The target is a CZB domain-containing protein from an unclassified Sulfuricurvum.

Target sequence: MFKSNAYKSIVNGEKETEFSDHHNCRLGQWYDGGVGHDRFGHLGSFKPMEKPHEVVHKMVHTNMVFIEGEDRSIEHQEEVLNNFKTMEDASHELFGLLDNLIKESEDDLMKRANLA

Starting binder sequence: RRRLRRRLRRIVKLAAKSAKRNKKQAKKMKRLAKRLARLIKKLAKEAKKKKGFSKGFARFLRKAARKADKGNGSIDSVFEEAVVKDLL

This is the structural model for those sequences.
Amino acid sequence: MFKSNAYKSIVNGEKETEFSDHHNCRLGQWYDGGVGHDRFGHLGSFKPMEKPHEVVHKMVHTNMVFIEGEDRSIEHQEEVLNNFKTMEDASHELFGLLDNLIKESEDDLMKRANLA
Amino acid sequence: RRRLRRRLRRIVKLAAKSAKRNKKQAKKMKRLAKRLARLIKKLAKEAKKKKGFSKGFARFLRKAARKADKGNGSIDSVFEEAVVKDLL
């Protein structure tokens, strides 16, 4: 919903929602000190998630500036597009790390179980 | 409002591409989370039969398996909500 709401806000010319920073969204709370940190924080793919997650949020906030005034997004369309592309690259990296995190967790669990 | 769609065609196109990729990513994440949940449940069951697992590991497995039973097969319902529904 975060990314889709950002696209809708630009296309509609008005904010669809309030956009949190990466600490105050559900993923950020899970990551910073929630269940995610407790259960996955020791795995190699965990720490590298923070930067691409932050980039997703920062690019959305950057593009929300262009909603003010009907023609601002049109005048700055190249910049808006480039910021969304940067967001999408960061999102892709984030999901790759999440995929790896799950696989690393499976490997860790199997290793611990085999040592029993 | 809808008038901007025609004048922002490249952004609308990127949004459509993003939505398609998000759907694929959400399906993959749900599949991987369910697989992890099944592994946790399997190991929790083995921990009851075998005495070789440490008390800490067995306790972790039991707690994690209980959470997996409450969700739709995610390793944590917050993880699925945070990643699949919130970010995407």

All structures and binding outcomes here are predictions, with no measured affinities behind them.

## Design 1

The starting binder, the first template, received L8E, A15I and F57W. On the target, L8 had packed against I10, S73, I74 and Q77, A15 against Y7, and F57 against L109, R112 and A113.

By the model, this design was far less likely to bind. I15 kept its contact, but E8 only grazed target V11 and W57 lost target L109. A charge beside a partly nonpolar patch may have been costly.

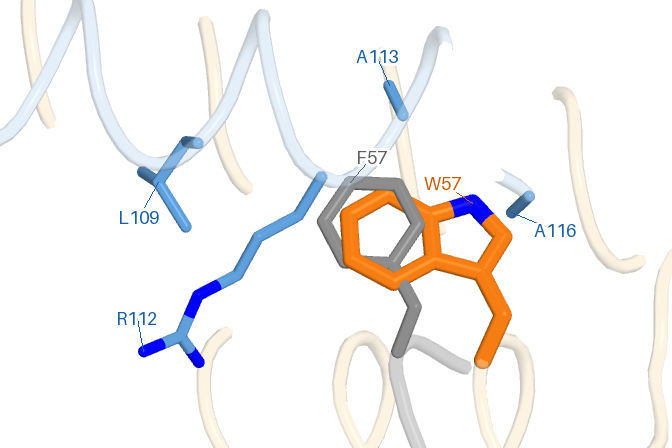
F57W near target L109, R112 and A113, with the old binder overlaid on the new pose (old side chain gray, new orange, target blue). In every panel, a dashed line is a polar contact in that particular model; only those that persist from model to model count as bonds in the text.

## Design 2

L4I, I11M and L36G altered helix 1. Binder L4 had touched target V11 and I74, I11 target I10, V80, L81 and F84, and L36 target F40, I102, S105 and E106.

The combination was predicted to be neutral, and the template stayed. The binder adopted another pose, with I4 and M11 making no lasting contact, so the tie did not show the original packing to be dispensable.

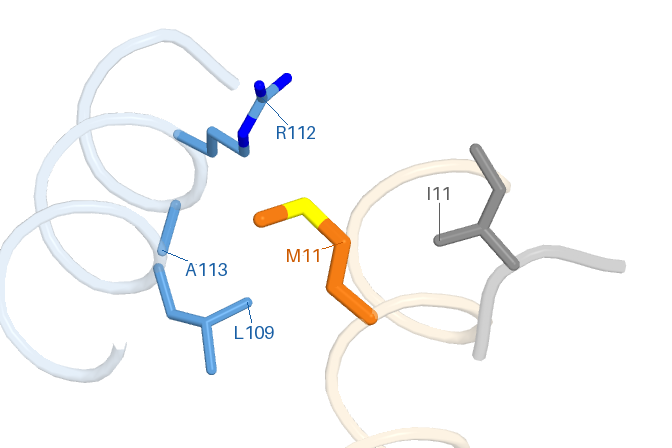
I11M and target L109, R112 and A113, with the old binder overlaid on the new pose.

## Design 3

Next came R9T, E81W and V83W. Binder R9 had brushed target Q77, while in helix 3, E81 had paired with target R26 and V83 had rested on target F95 and L98.

Predicted binding was essentially unchanged, and none was kept. Both tryptophans reached the nonpolar surface around target W30, perhaps offsetting the lost salt bridge.

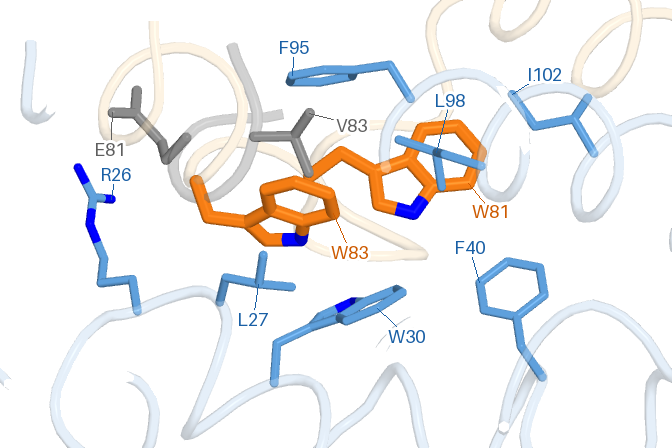
V83W and E81W among target R26, W30, F40 and L98.

## Design 4

The mutations were Q25L, R35D and I75Q. Binder Q25 had lain on target F95, R35 had formed a salt bridge with target E106, and I75 had covered target F40.

This binder was predicted to bind much worse. Its pose changed and all those contacts vanished. Placing an acid opposite E106 and a polar group against F40 plausibly disfavored the original arrangement.

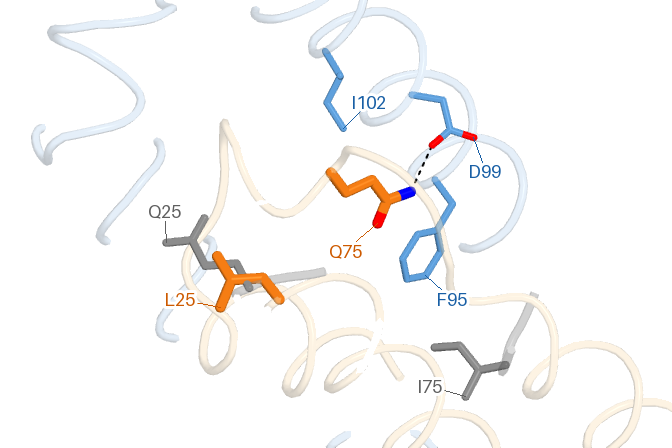
I75Q and Q25L with target F95, D99 and I102, the old binder overlaid on the new pose.

## Design 5

L8N accompanied V78Q and A82L. Binder L8 had sat between target I10, S73, I74 and Q77, V78 against target W30, and A82 against target R26 and L27.

The model judged this design more likely to bind, and it became the template. Q78 hydrogen-bonded to target W30, and the larger L82 packed on both R26 and W30. N8 touched its neighbors only lightly, suggesting that helix 3 supplied the gain, although no mutation was isolated.

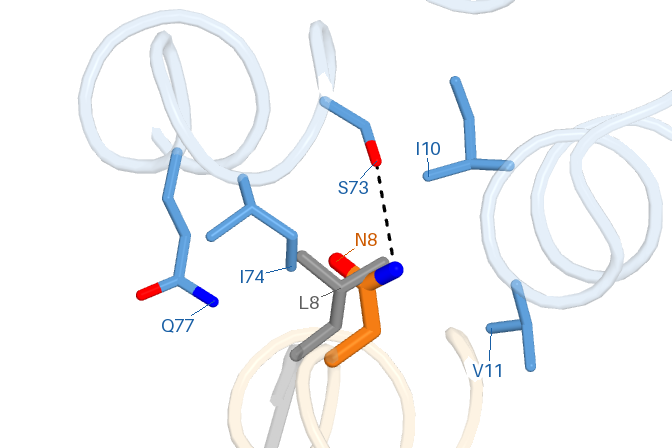
L8N beside target I10, S73, I74 and Q77.

## Design 6

S18R, M29L and L32K lay along helix 1. Binder S18 had touched target Y7 and hydrogen-bonded to E88. M29 had contacted target L98, and L32 target D99, I102 and K103.

Together they were predicted to be deleterious. The pose changed, leaving all the new residues without stable partners. Arginine may have been too large for the serine's site, and lysine poorly suited to target I102 and K103.

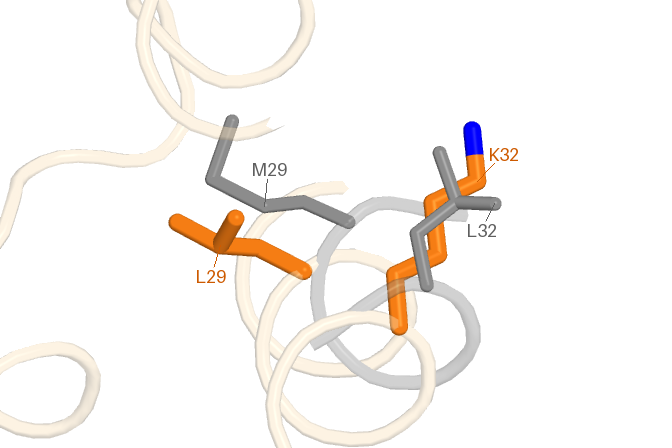
L32K and M29L, with the old binder overlaid on the new pose and no target residue near enough to draw.

## Design 7

This design carried S18W, L36F and L88I. Binder S18 had bonded to target E88, and L36 had packed around target F40 and I102. The terminal L88 had touched target K3 and F95, its backbone pairing with M1 and S4.

It was less likely to bind, by the model. W18 lost the hydrogen bond, F36 left target F40 and I102, and I88 lost target K3. The aromatic rings probably fitted poorly where smaller side chains had sat.

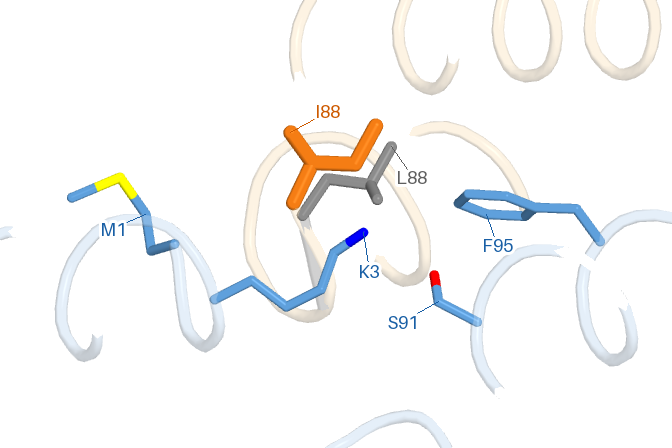
L88I beside target M1, K3 and F95.

## Design 8

N22D was combined with M29L and L88R. Binder N22 had hydrogen-bonded to target K3, M29 had touched target L98, and L88 target K3 and F95.

The predicted effect was neutral, leaving the template in place. D22 formed a salt bridge with target K3 but approached the like-charged E88, possibly canceling the benefit. L29 added target I102, while R88 lost its packing but still paired with the target's backbone.

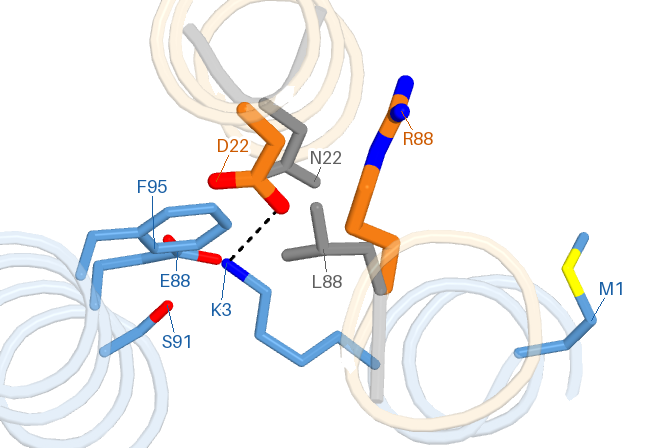
L88R and N22D near target K3, E88 and F95.

## Design 9

Here N22D came with R10P and D69A. Binder N22 had bonded to target K3. R10 had touched target L81 and formed a salt bridge with E78, and D69, in helix 2, had paired with target R39.

These mutations were predicted to be beneficial and entered the template. P10 packed on target Q77 and L81, D22 paired with target K3, and binder N8 gained a hydrogen bond to target Q77. A69 had no steady partner. Proline usually disturbs a helix, but here it may have reseated the N-terminal end favorably. Its share of the gain remained unknown.

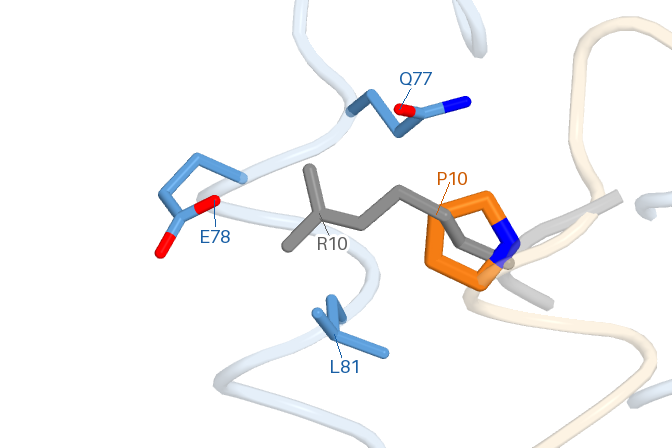
R10P beside target Q77, E78 and L81.

## Design 10

Q25N, A33I and V84W followed. Binder Q25 had hydrogen-bonded to target H92 and packed on H92 and F95. A33 had grazed target I102, and V84 had lacked a regular partner.

The prediction was for far worse binding. N25 kept target F95 but seemed too short to reach H92. I33 and W84 added bulk without new packing, and binder I75 lost target F40.

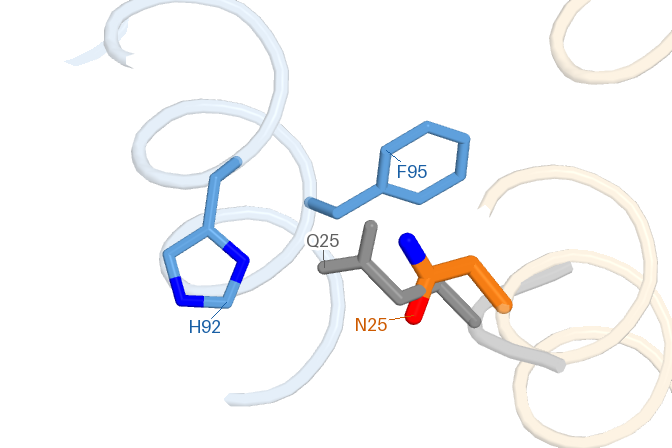
Q25N with target H92 and F95.

## Design 11

I11T, F57K and V83M each affected a different helix. Binder I11 had packed on target Y7, I10, V80 and F84, F57 on target L109, R112 and A113, and V83 on target F95.

Binding became less likely in the model. M83 kept its contact, but T11 retained only target F84, and K57 shifted away from target L109. Polar replacements probably covered these hydrophobic patches poorly.

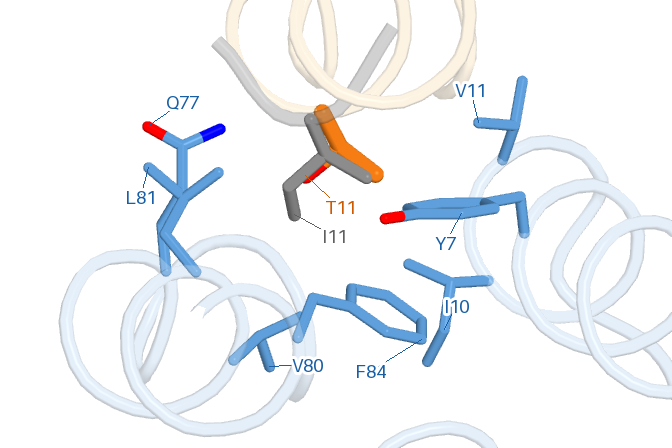
I11T among target Y7, I10, V80 and F84.

## Design 12

The template received V12E, A64W and L88S. Binder V12 and A64 had lightly touched target V11 and R39, respectively, and L88 had packed on target K3 and F95.

The resulting design was predicted to bind worse. E12 met target V11 and W64 reached target R39 and F40, while S88 made only backbone bonds. Lost terminal packing and a charge against valine may have outweighed the additions.

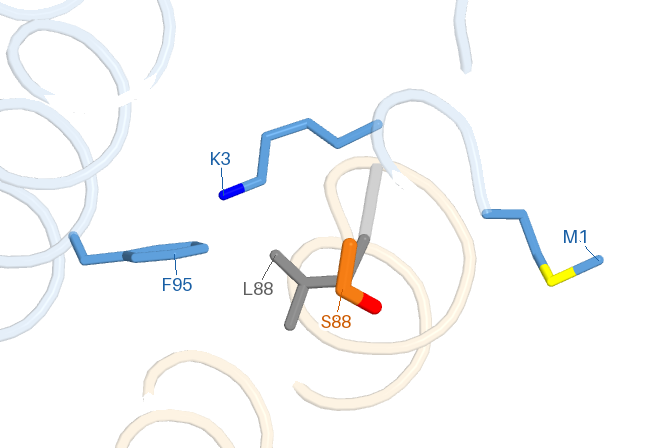
L88S near target M1, K3 and F95.

## Design 13

A33V, L36I and L88I all introduced beta-branched residues. Binder A33 had skimmed target I102, L36 had contacted target F40, I102, S105 and E106, and L88 target K3 and F95.

The set was deleterious in the prediction. V33 gained nothing, I36 traded target F40 for L109, and I88 again lost target K3. Shape apparently mattered as well as hydrophobicity.

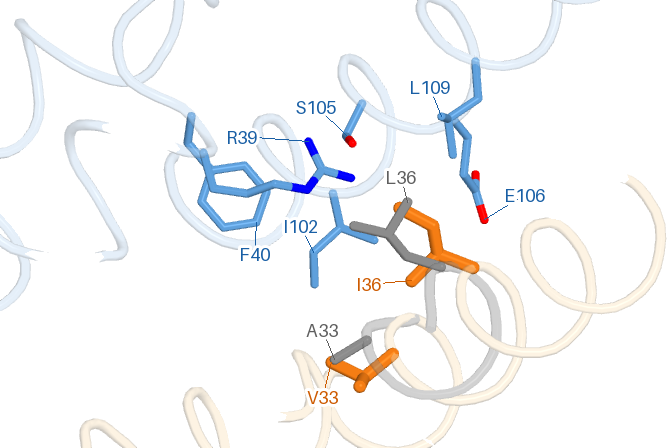
L36I and A33V near target F40, I102 and L109.

## Design 14

This design combined Q25R, K50G and L82G. Binder Q25 had engaged target H92 and F95, K50 had sat in a loop without steady contact, and L82 had covered target R26, L27 and W30.

The model made it less likely to bind. R25 preserved the glutamine's contacts but brought positive charge near target K3, and G82 gave up nearly all the leucine's packing. Either could have contributed.

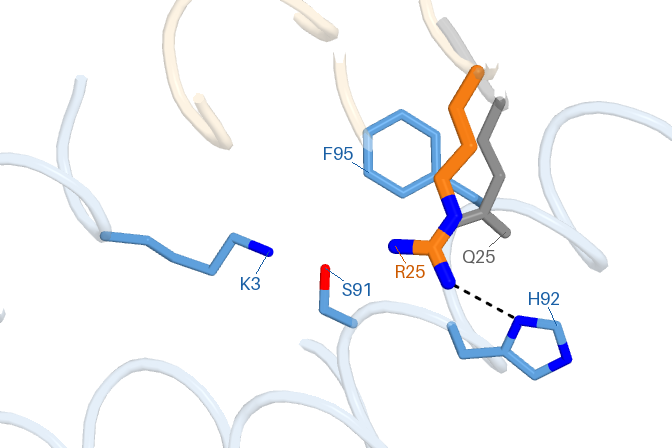
Q25R beside target K3, H92 and F95.

## Design 15

The mutations were L43I, F57M and A64D. Binder L43 and F57 had shared target L109 and A113, with F57 also on R112. A64 had brushed target R39.

Worse binding was predicted, even though I43 added target L115 and D64 formed a salt bridge with target R39. M57 held only target R112. Every replacement of F57 had lost target L109, suggesting that phenylalanine fitted this site particularly well.

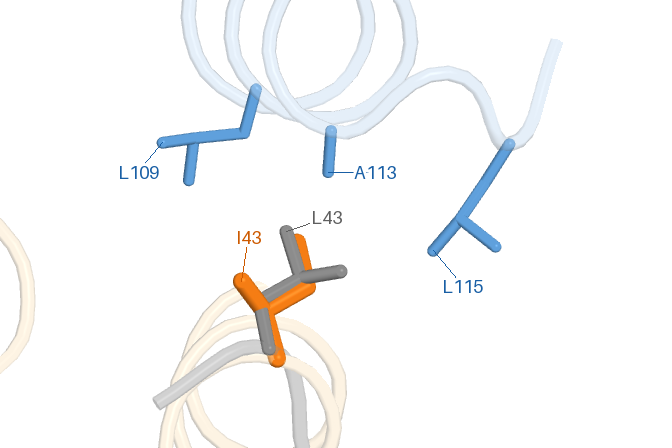
L43I with target L109, A113 and L115.

## Design 16

D22E, L32P and V83A were introduced together. Binder D22 had paired with target K3, L32 had packed on target D99, I102 and K103, and V83 on target F95.

The change was predicted to be deleterious. E22 and A83 kept those partners, but P32 retained only target I102. Unlike P10, this proline lay mid-helix, where it probably disrupted the main binding surface.

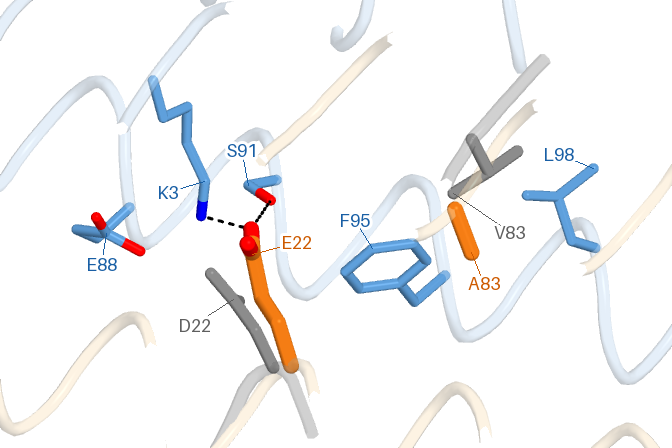
D22E and V83A near target K3, E88 and F95.

## What the predictions favored

The best binder was design 9, carrying L8N, R10P, N22D, D69A, V78Q and A82L. It was predicted to bind far better than the start, with a confidently modeled interface.

Final binder sequence: RRRLRRRNRPIVKLAAKSAKRDKKQAKKMKRLAKRLARLIKKLAKEAKKKKGFSKGFARFLRKAARKAAKGNGSIDSQFEELVVKDLL

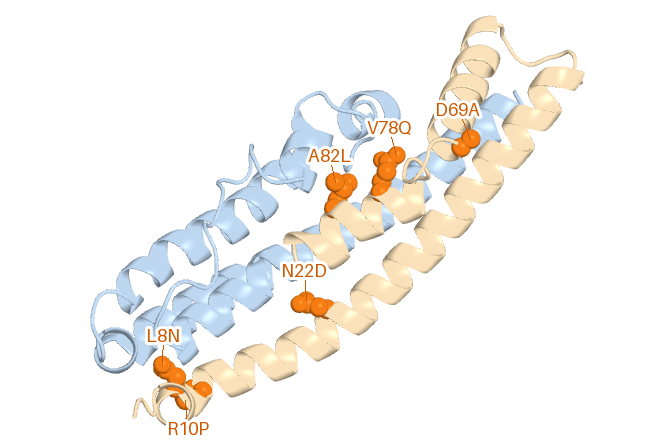
The final complex, with the target pale blue, the binder pale orange and mutated side chains as orange spheres.

Since mutations came in groups, preferences at single positions remained inferences. The predictions favored well-fitted hydrophobic side chains: binder I11 and L14 around target Y7 and F84, L32 and L36 on target I102, and L43 and F57 on target L109 and A113. Toward the C-terminus, binder I75 covered target F40, F79 and L82 covered W30, and L88 lay on K3 and F95.

Among polar contacts, they favored a small hydrogen-bonding residue at binder position 18 for target E88, and amides at 8, 25 and 78 for target Q77, H92 and W30. Binder D22 and R35 complemented the charges of target K3 and E106, and the binder's last residues paired with the target's N-terminal backbone.

The predictions generally disfavored charges on nonpolar patches, bulk at binder position 18, replacements of Q25 or F57, loss of the side chain at 82, and proline midway along helix 1.